# Side-chain choices in a minibinder against a YcgL domain

The target is the YcgL domain-containing protein DCL19_04555, from Gammaproteobacteria.

Target sequence: MQCVIYKGKRKPGAYLFVERADDFSRVPTTLMQMMGPMEPVMTLDLASRENLAACDPAEVREQLVGNGYFLQLPPTDYPTR

Starting binder sequence: GSEPPLSELSEEEEERAVENLLEFFQHNYPDLYEKLKRKGVSPEKMRREFRRALREFKEGGSREDVFEAAMDRFLELAQ

The two are predicted to dock like this:
């Protein structure tokens, strides 16, 4: 299964996965607004020899099929004040 | 698709693509990223590996090709 990975310019460290380039039709509008302008990172074959250490490829595929997108959020920030 | 071919990128766009790939690597492979740093492979050296791969695949390659080639190199450096 192929997917296209985008980064939102407003949310560094967050990545949005969709099945087809520029197909955000199943992504909630509020999420698109929060992420800001989208910049493509790469097209990735989820069945490739590369494993995503931060997320399970099977879960990514399941959410892409079911919801039309997969959102990977950044870790919680800990401000050192 | 919306992803322009690597051969069409300006020098500034190439550097942005390199930074986007490195950032993705750091967030998705944090243990390997930190292991490379402990081995003396700085983020700047990691960028150099992405740039080398980008030049290799500039004609007819994809960003996935660039990422996979850099990953192979990172696994060698982490040995």
């Amino acid at each position: 299964m192929q997917c296209v990975i985008y980064k939102g310019k407003r949310k560094p460290g967050a990545y949005l996965f969709v099945e087809r380039a520029d197909d955000f039709s199943r992504v909630p509008t509020t999420l698109m607004q929060m992420m800001g302008p989208m910049e493509p990172v790469m097209t990735l074959d989820l069945a490739s020899r590369e494993n995503l250490a931060a997320c399970d490829p099977a879960e990514v595929r399941e959410q892409l099929v079911g919801n039309g997108y997969f959102l990977q959020l950044p870790p919680t920030d800990y401000p050192t004040r | 698709g919306s992803e322009p071919p690597l051969s069409e990128l300006s020098e500034e766009e190439e550097e942005r693509a390199v930074e986007n790939l490195l950032e993705f690597f750091q967030h998705n492979y944090p243990d390997l990223y930190e292991k490379l740093k402990r081995k003396g492979v700085s983020p700047e050296k990691m960028r150099r590996e992405f740039r080398r791969a980008l030049r290799e695949f500039k004609e007819g390659g994809s960003r996935e090709d660039v990422f996979e080639a850099a990953m192979d190199r990172f696994l060698e450096l982490a040995q």

All structures and binding effects here are computed rather than measured, and may be mistaken.

## Helix 4 and its surroundings

The first candidate carries E64Q, in helix 4 of the binder, and is predicted to bind better than the starting design. E64 lies against the target's T43 and L44 and forms a hydrogen bond to the backbone of D45. Glutamine gives up the T43 contact, keeps the others and adds a hydrogen bond to target S48. An uncharged amide, able both to donate and to accept hydrogen bonds, probably suits this spot beside an acidic residue better than a carboxylate does. The candidate becomes the parent, the best design so far and the basis for the next comparison.

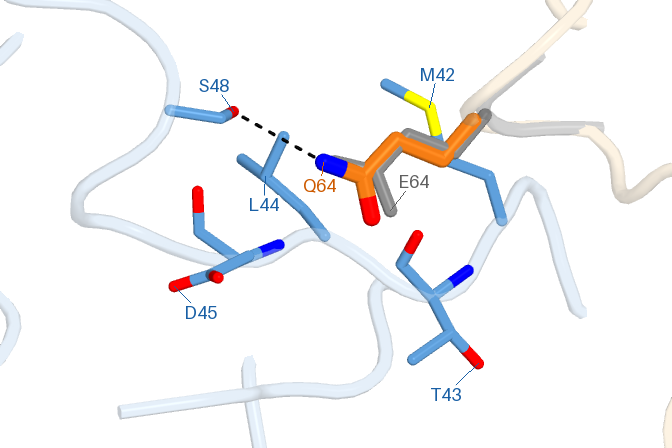
E64Q beside target M42, T43, L44, D45 and S48, with the old side chain in gray, the new one in orange and target residues in blue. Here and below, any dashes link polar atoms that lie close in one sampled model; the text counts only contacts that most of the models share.

The next candidate combines E3D, N28A and R63Y, and the predicted effect is strongly negative. In the parent, binder E3 hydrogen-bonds to target T43, binder N28 to target A53 and Q72, and binder R63 rests on target M42. The candidate cannot be placed reliably on the target, so its contacts are unknown and no single mutation can be blamed. The parent stays.

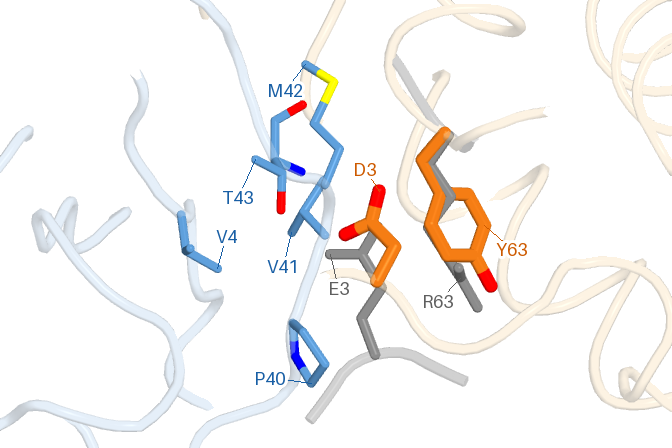
E3D and R63Y, overlaid on the parent's pose, with target V4, P40, V41, M42 and T43.

With E68F, one turn along helix 4 from Q64, the design is predicted to bind better. The parent's glutamate hydrogen-bonds to target S48, whereas phenylalanine lies against target L44 and R49. Leucine and the hydrocarbon stem of arginine both offer nonpolar surface, and covering it appears to be worth more than the lost hydrogen bond. Binder Y29 also gains contact with target A53. F68 joins Q64 in the new parent.

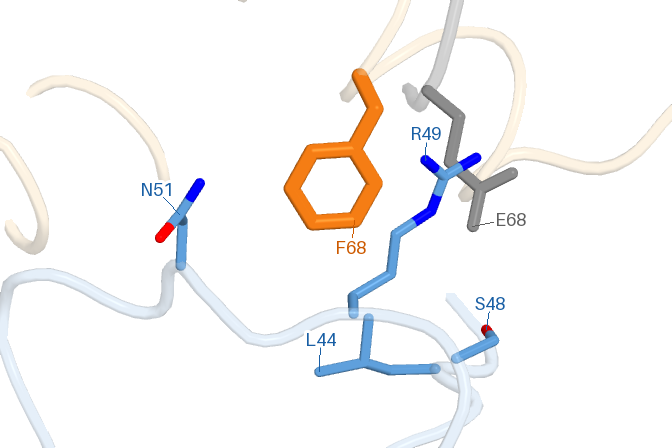
E68F with target L44, S48, R49 and N51.

R63N, also in helix 4, has a negative predicted effect. Both arginine and asparagine touch target M42, and the contact that disappears is elsewhere, in the packing of binder E3 against target T43. The longer arginine may cover the methionine more fully, but the contacts do not settle the cause. R63 is retained.

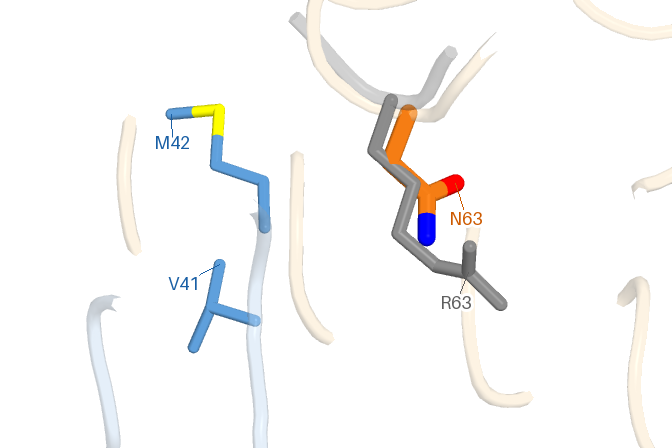
R63N next to target V41 and M42.

The candidate with L54I, in helix 3, is predicted to bind worse. Neither side chain makes lasting contact with the target. Elsewhere, binder G1 loses a backbone hydrogen bond to target D22, and binder E3 no longer packs against target T43. Isoleucine branches closer to the backbone than leucine and is less at home in a helix, so an indirect effect on the binder's shape is plausible. The mutation is dropped.

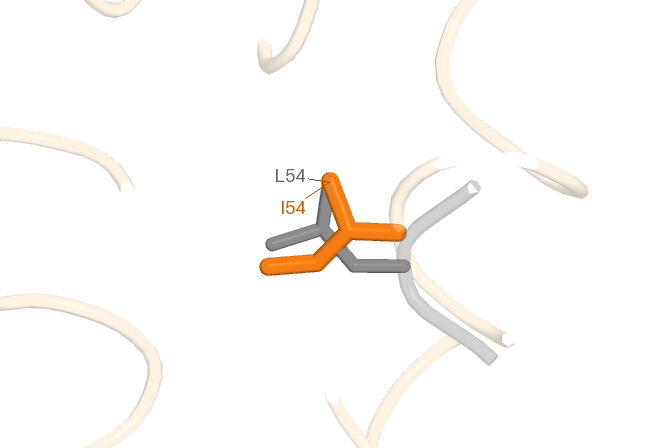
L54I in the binder, with no target residue near enough to be drawn.

F68A returns to helix 4, and its predicted effect is large and negative. Alanine touches target E50 but does not reach L44 or R49, which the ring covers in the parent. Phenylalanine is thus favored over both a charged residue and a small nonpolar one. This suggests that the benefit of E68F comes from adding nonpolar bulk, beyond any effect of removing a charge. F68 stays.

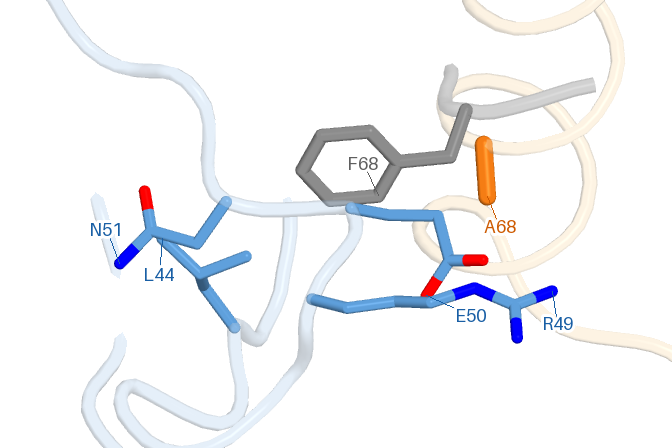
F68A with target L44, R49, E50 and N51.

## Helix 1 and the N-terminal loop

A candidate bearing E3S, N20E and F67M is predicted to bind far worse. In the parent, binder E3 and F67 both touch target M42, while binder N20 hydrogen-bonds to target K7 and E39. Glutamate at position 20 would put a negative charge beside E39 and remove a hydrogen-bond donor. That is only one possible cause, since the mutations come together and yield no dependable model of the complex. None is kept.

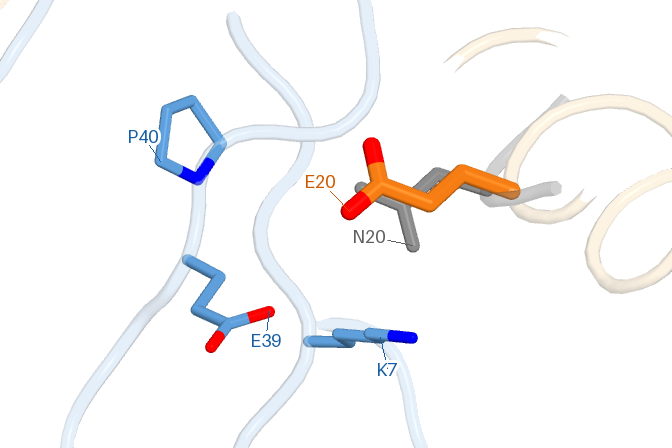
N20E near target K7, E39 and P40.

For E23F, in helix 1, the predicted effect is negative. E23 forms a salt bridge with target K7, while phenylalanine only grazes K7 and Y15. The same substitution helps at position 68, where the ring finds a surface to cover. Here it seems to give up a polar interaction for very little packing, and the parent keeps E23.

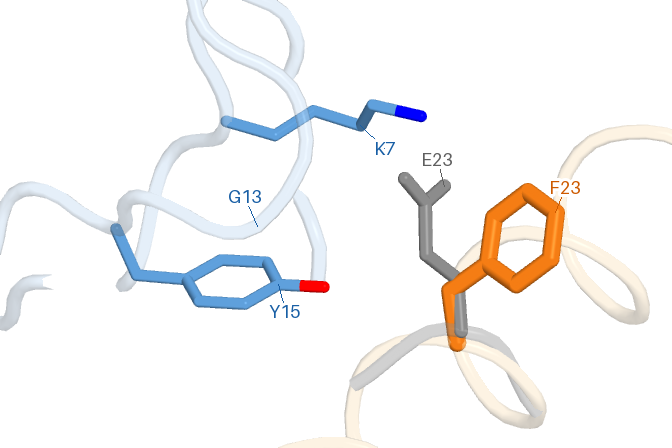
E23F with target K7, G13 and Y15.

G1V, at the binder's N terminus, leaves predicted binding about the same. Glycine hydrogen-bonds to target D22 through its backbone, and valine keeps that bond while adding a backbone bond to target Y6. These interactions need no particular side chain, which may explain the tolerance, and the added bond brings no clear benefit. The parent is unchanged.

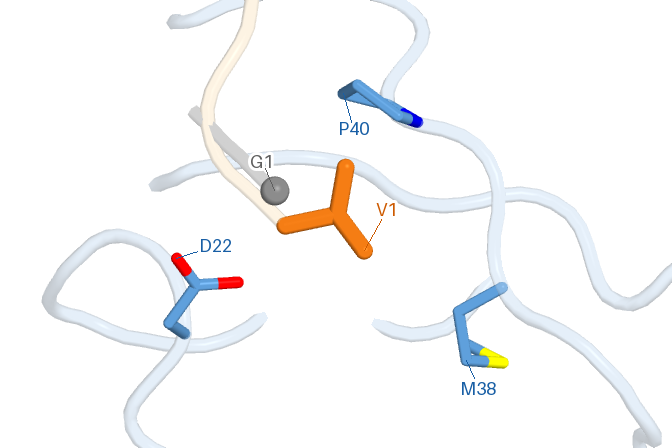
G1V beside target D22, M38 and P40.

Together, G1I, E3F and E23W have a strongly negative predicted effect. In the parent, these positions make polar contacts with target D22, T43 and K7, respectively. Large hydrophobic side chains cannot reproduce the bonds made by the glutamates, but the candidate's position on the target is too uncertain to show what happens or which mutation matters most. All are discarded.

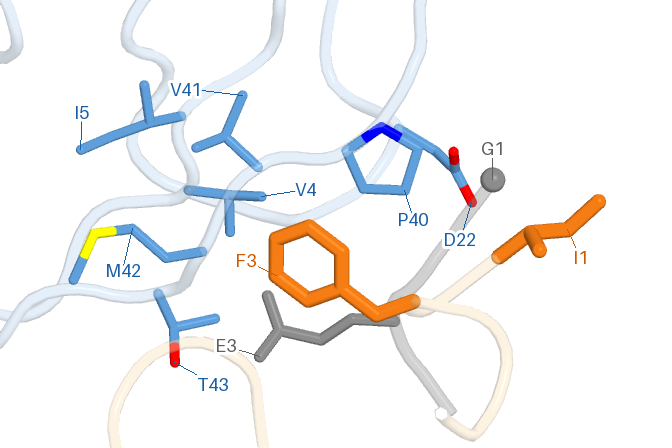
E3F and G1I with target V4, I5, D22 and P40 through T43.

The combination of S2A, N28Q and M71V is predicted to bind better. In helix 1, N28 touches target A54 and hydrogen-bonds to target Q72. Glutamine, one methylene longer, keeps both interactions and reaches target L52, and its backbone bonds to that of A54. Binder A2 only brushes target A21 and D22, losing the backbone bond that serine makes to D22, and position 71 has no persistent target contact with either side chain.

Other contacts shift too. Binder F68 moves from target R49 to E50 and N51, and binder Q64 recovers its bond to target S48, while binder E3 and Y29 lose packing against target T43 and L52, respectively. N28Q offers the most direct explanation, but it is never tested alone, so the gain belongs to the set. All three mutations pass into the new parent.

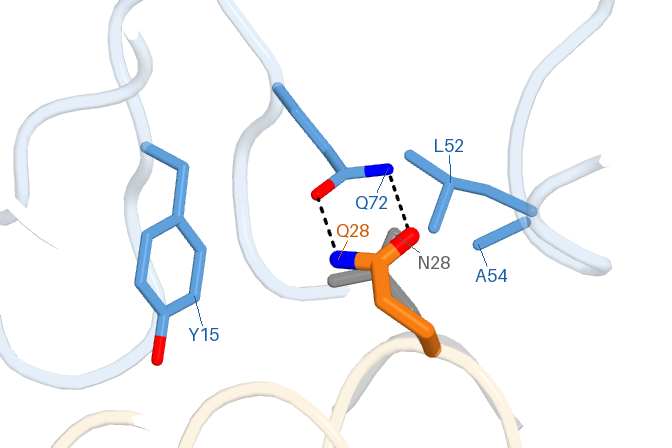
N28Q among target Y15, L52, A54 and Q72.

With E3I, L21A and E23Q, the next candidate is predicted to bind much worse. Isoleucine at position 3 touches target V4 and P40, giving up the M42 contact and the hydrogen bonds to T43. Alanine at position 21 also loses M42, and Q23 replaces the salt bridge to target K7 with a hydrogen bond. New contacts from binder H27 and Q28 do not compensate. Uncovering M42 may be costly, although that effect cannot be separated from the polar losses. The parent stands.

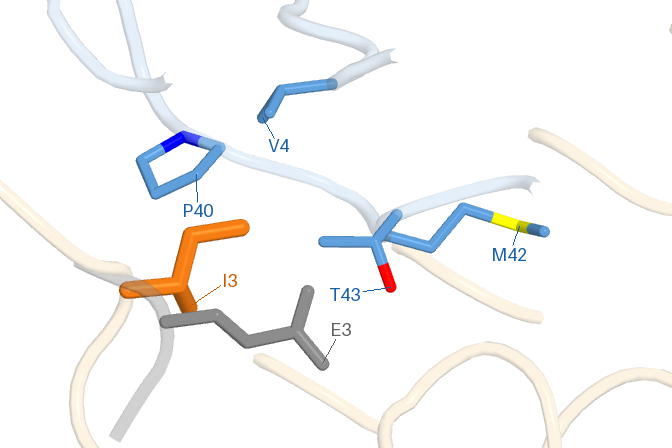
E3I with target V4, P40, M42 and T43.

## Along the target strand from E39 to D45

Q64M, in helix 4, gives a negative predicted effect. Methionine lies against target L44 and D45 but lacks glutamine's hydrogen bonds to the D45 backbone and to S48. Glutamate, glutamine and methionine have similar reach, so the preference for glutamine points to a need for hydrogen bonding without negative charge. Q64 remains.

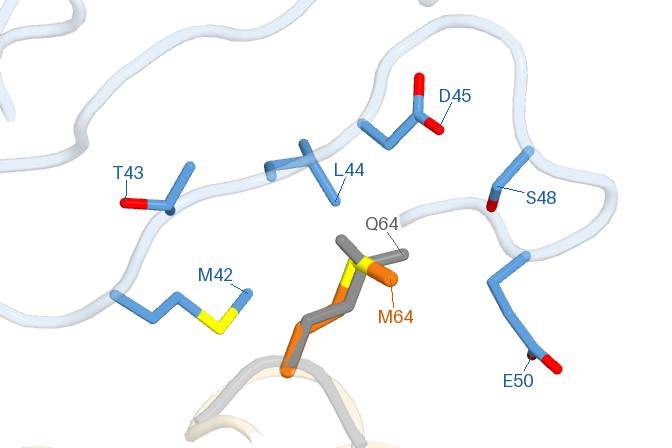
Q64M beside target M42 through D45, S48 and E50.

The R16Y candidate, altered in helix 1, is predicted to bind worse. Arginine lies along target E39 and forms a salt bridge with it, although it also sits near the positive charge of target K9. Tyrosine still touches E39 and hydrogen-bonds to it, but the salt bridge is gone, as is the bond from binder N20 to E39. These losses apparently outweigh any relief from repulsion by K9, and R16 is kept.

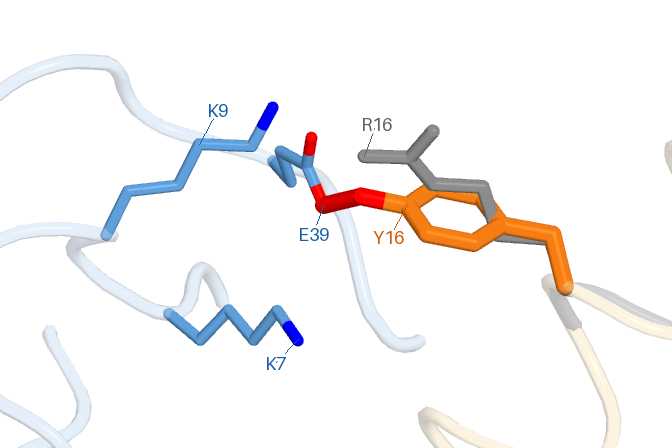
R16Y with target K7, K9 and E39.

When L21Y, R63W and Q64H are made together, the predicted effect is strongly negative. Y21 and W63 still touch target M42, and H64 preserves glutamine's contacts while adding others, including a backbone bond to target T43. The losses lie elsewhere: binder G1 and E3 lose bonds to target D22 and the T43 backbone, respectively, and binder F24 leaves target L52. Several new rings around one strand may crowd the interface and displace their neighbors, though no individual mutation is shown to be responsible. The candidate is set aside.

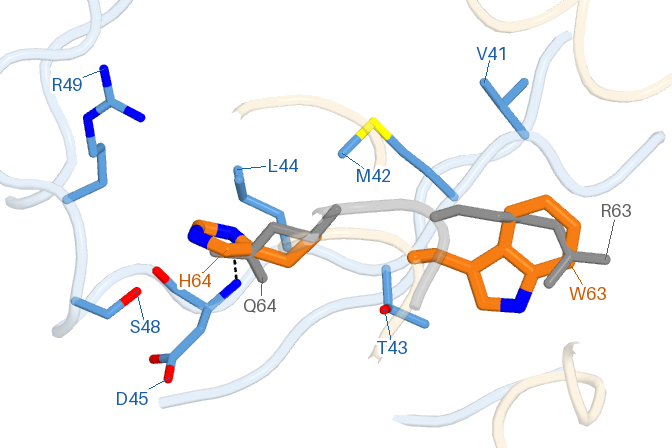
Q64H and R63W along target V41 through D45, with S48 and R49.

E3Y, in the N-terminal loop, yields a candidate predicted to bind worse. Tyrosine spreads across target V4, P40, M42 and T43 and keeps a bond to the T43 backbone, but loses the bond to its side chain. Backbone bonds from binder G1 to target D22 and from binder F24 to target Y15 also disappear. Broader packing seems a poor exchange for the polar fit of glutamate, so E3 stays.

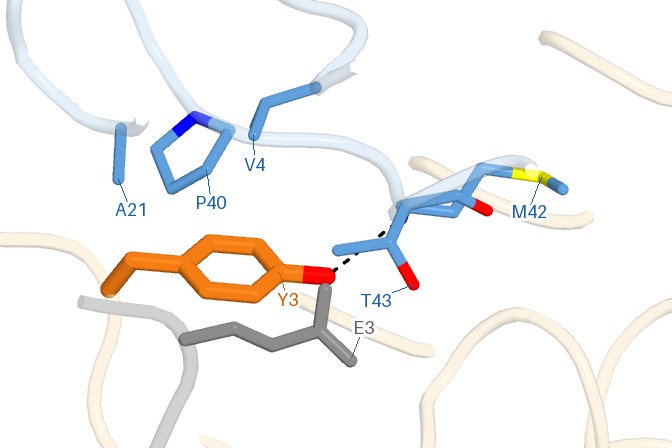
E3Y with target V4, A21, P40, M42 and T43.

## The surface around target Y15

A candidate with E23R, H27A and E44D is predicted to bind about as well as the parent. Position 23 loses its salt bridge to target K7 and makes a backbone hydrogen bond to target Y15. Alanine at position 27 loses histidine's contact with target G13, still touches Y15 and gains a backbone bond to target Y78. Binder position 44, in helix 3, has no stable target contact before or after. The K7 salt bridge is therefore dispensable in this combination, perhaps because the new bonds offset its loss. The mutations are not carried forward.

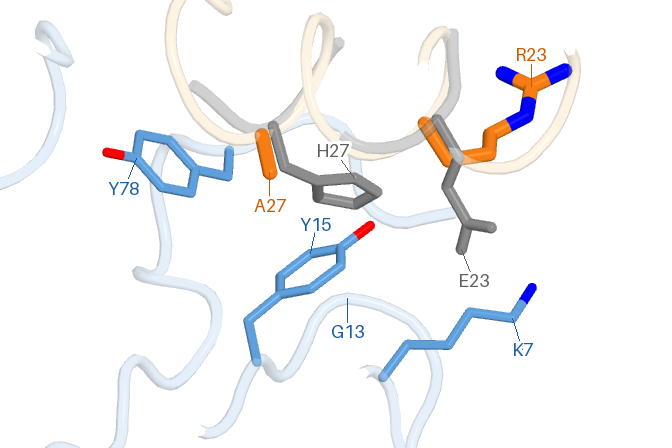
H27A and E23R with target K7, G13, Y15 and Y78.

## The interface as a whole

The best design carries S2A, N28Q, E64Q, E68F and M71V. It is predicted to bind far better than the starting design, and its interface is modelled with confidence.

Final binder sequence: GAEPPLSELSEEEEERAVENLLEFFQHQYPDLYEKLKRKGVSPEKMRREFRRALREFKEGGSRQDVFFAAVDRFLELAQ

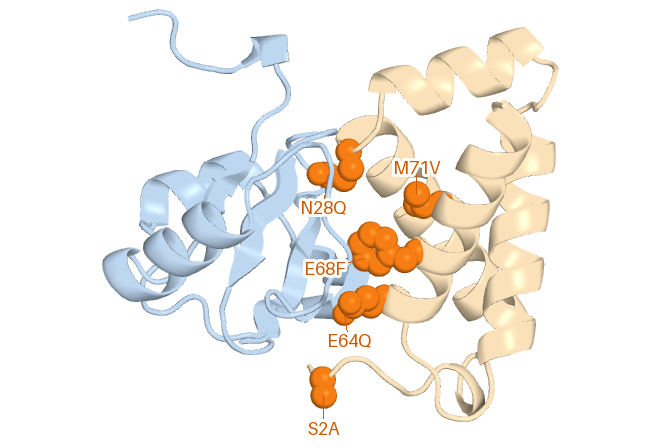
The final complex, with the target in pale blue, the binder in pale orange and side chains that differ from the start as orange spheres.

The predictions favor a binder that covers the nonpolar surface around target M42, L44 and L52. Binder L21, F24, R63 and F67 gather around M42, and F24, which is never mutated, also reaches target I5, Y15, V41 and L52. The clearest preferences are in helix 4: a large nonpolar side chain such as phenylalanine at position 68, glutamine at 64 to bond with target D45 and S48, and arginine over asparagine at 63. Glutamine at 28 fits against target L52, A54 and Q72, though it is supported only in company with A2 and V71.

Around this center, the predictions favor matched polar partners: binder E3 with target T43, and binder R16, alongside N20, with target E39. Binder position 1 tolerates valine, and positions 23 and 27 can change in at least one combination. The predictions weigh against trading polar contacts for aromatic or nonpolar side chains at binder positions 3, 16, 23 and 64, shrinking position 68, and adding several rings around target M42 at once. They also favor keeping binder L54, even though it makes no lasting contact with the target.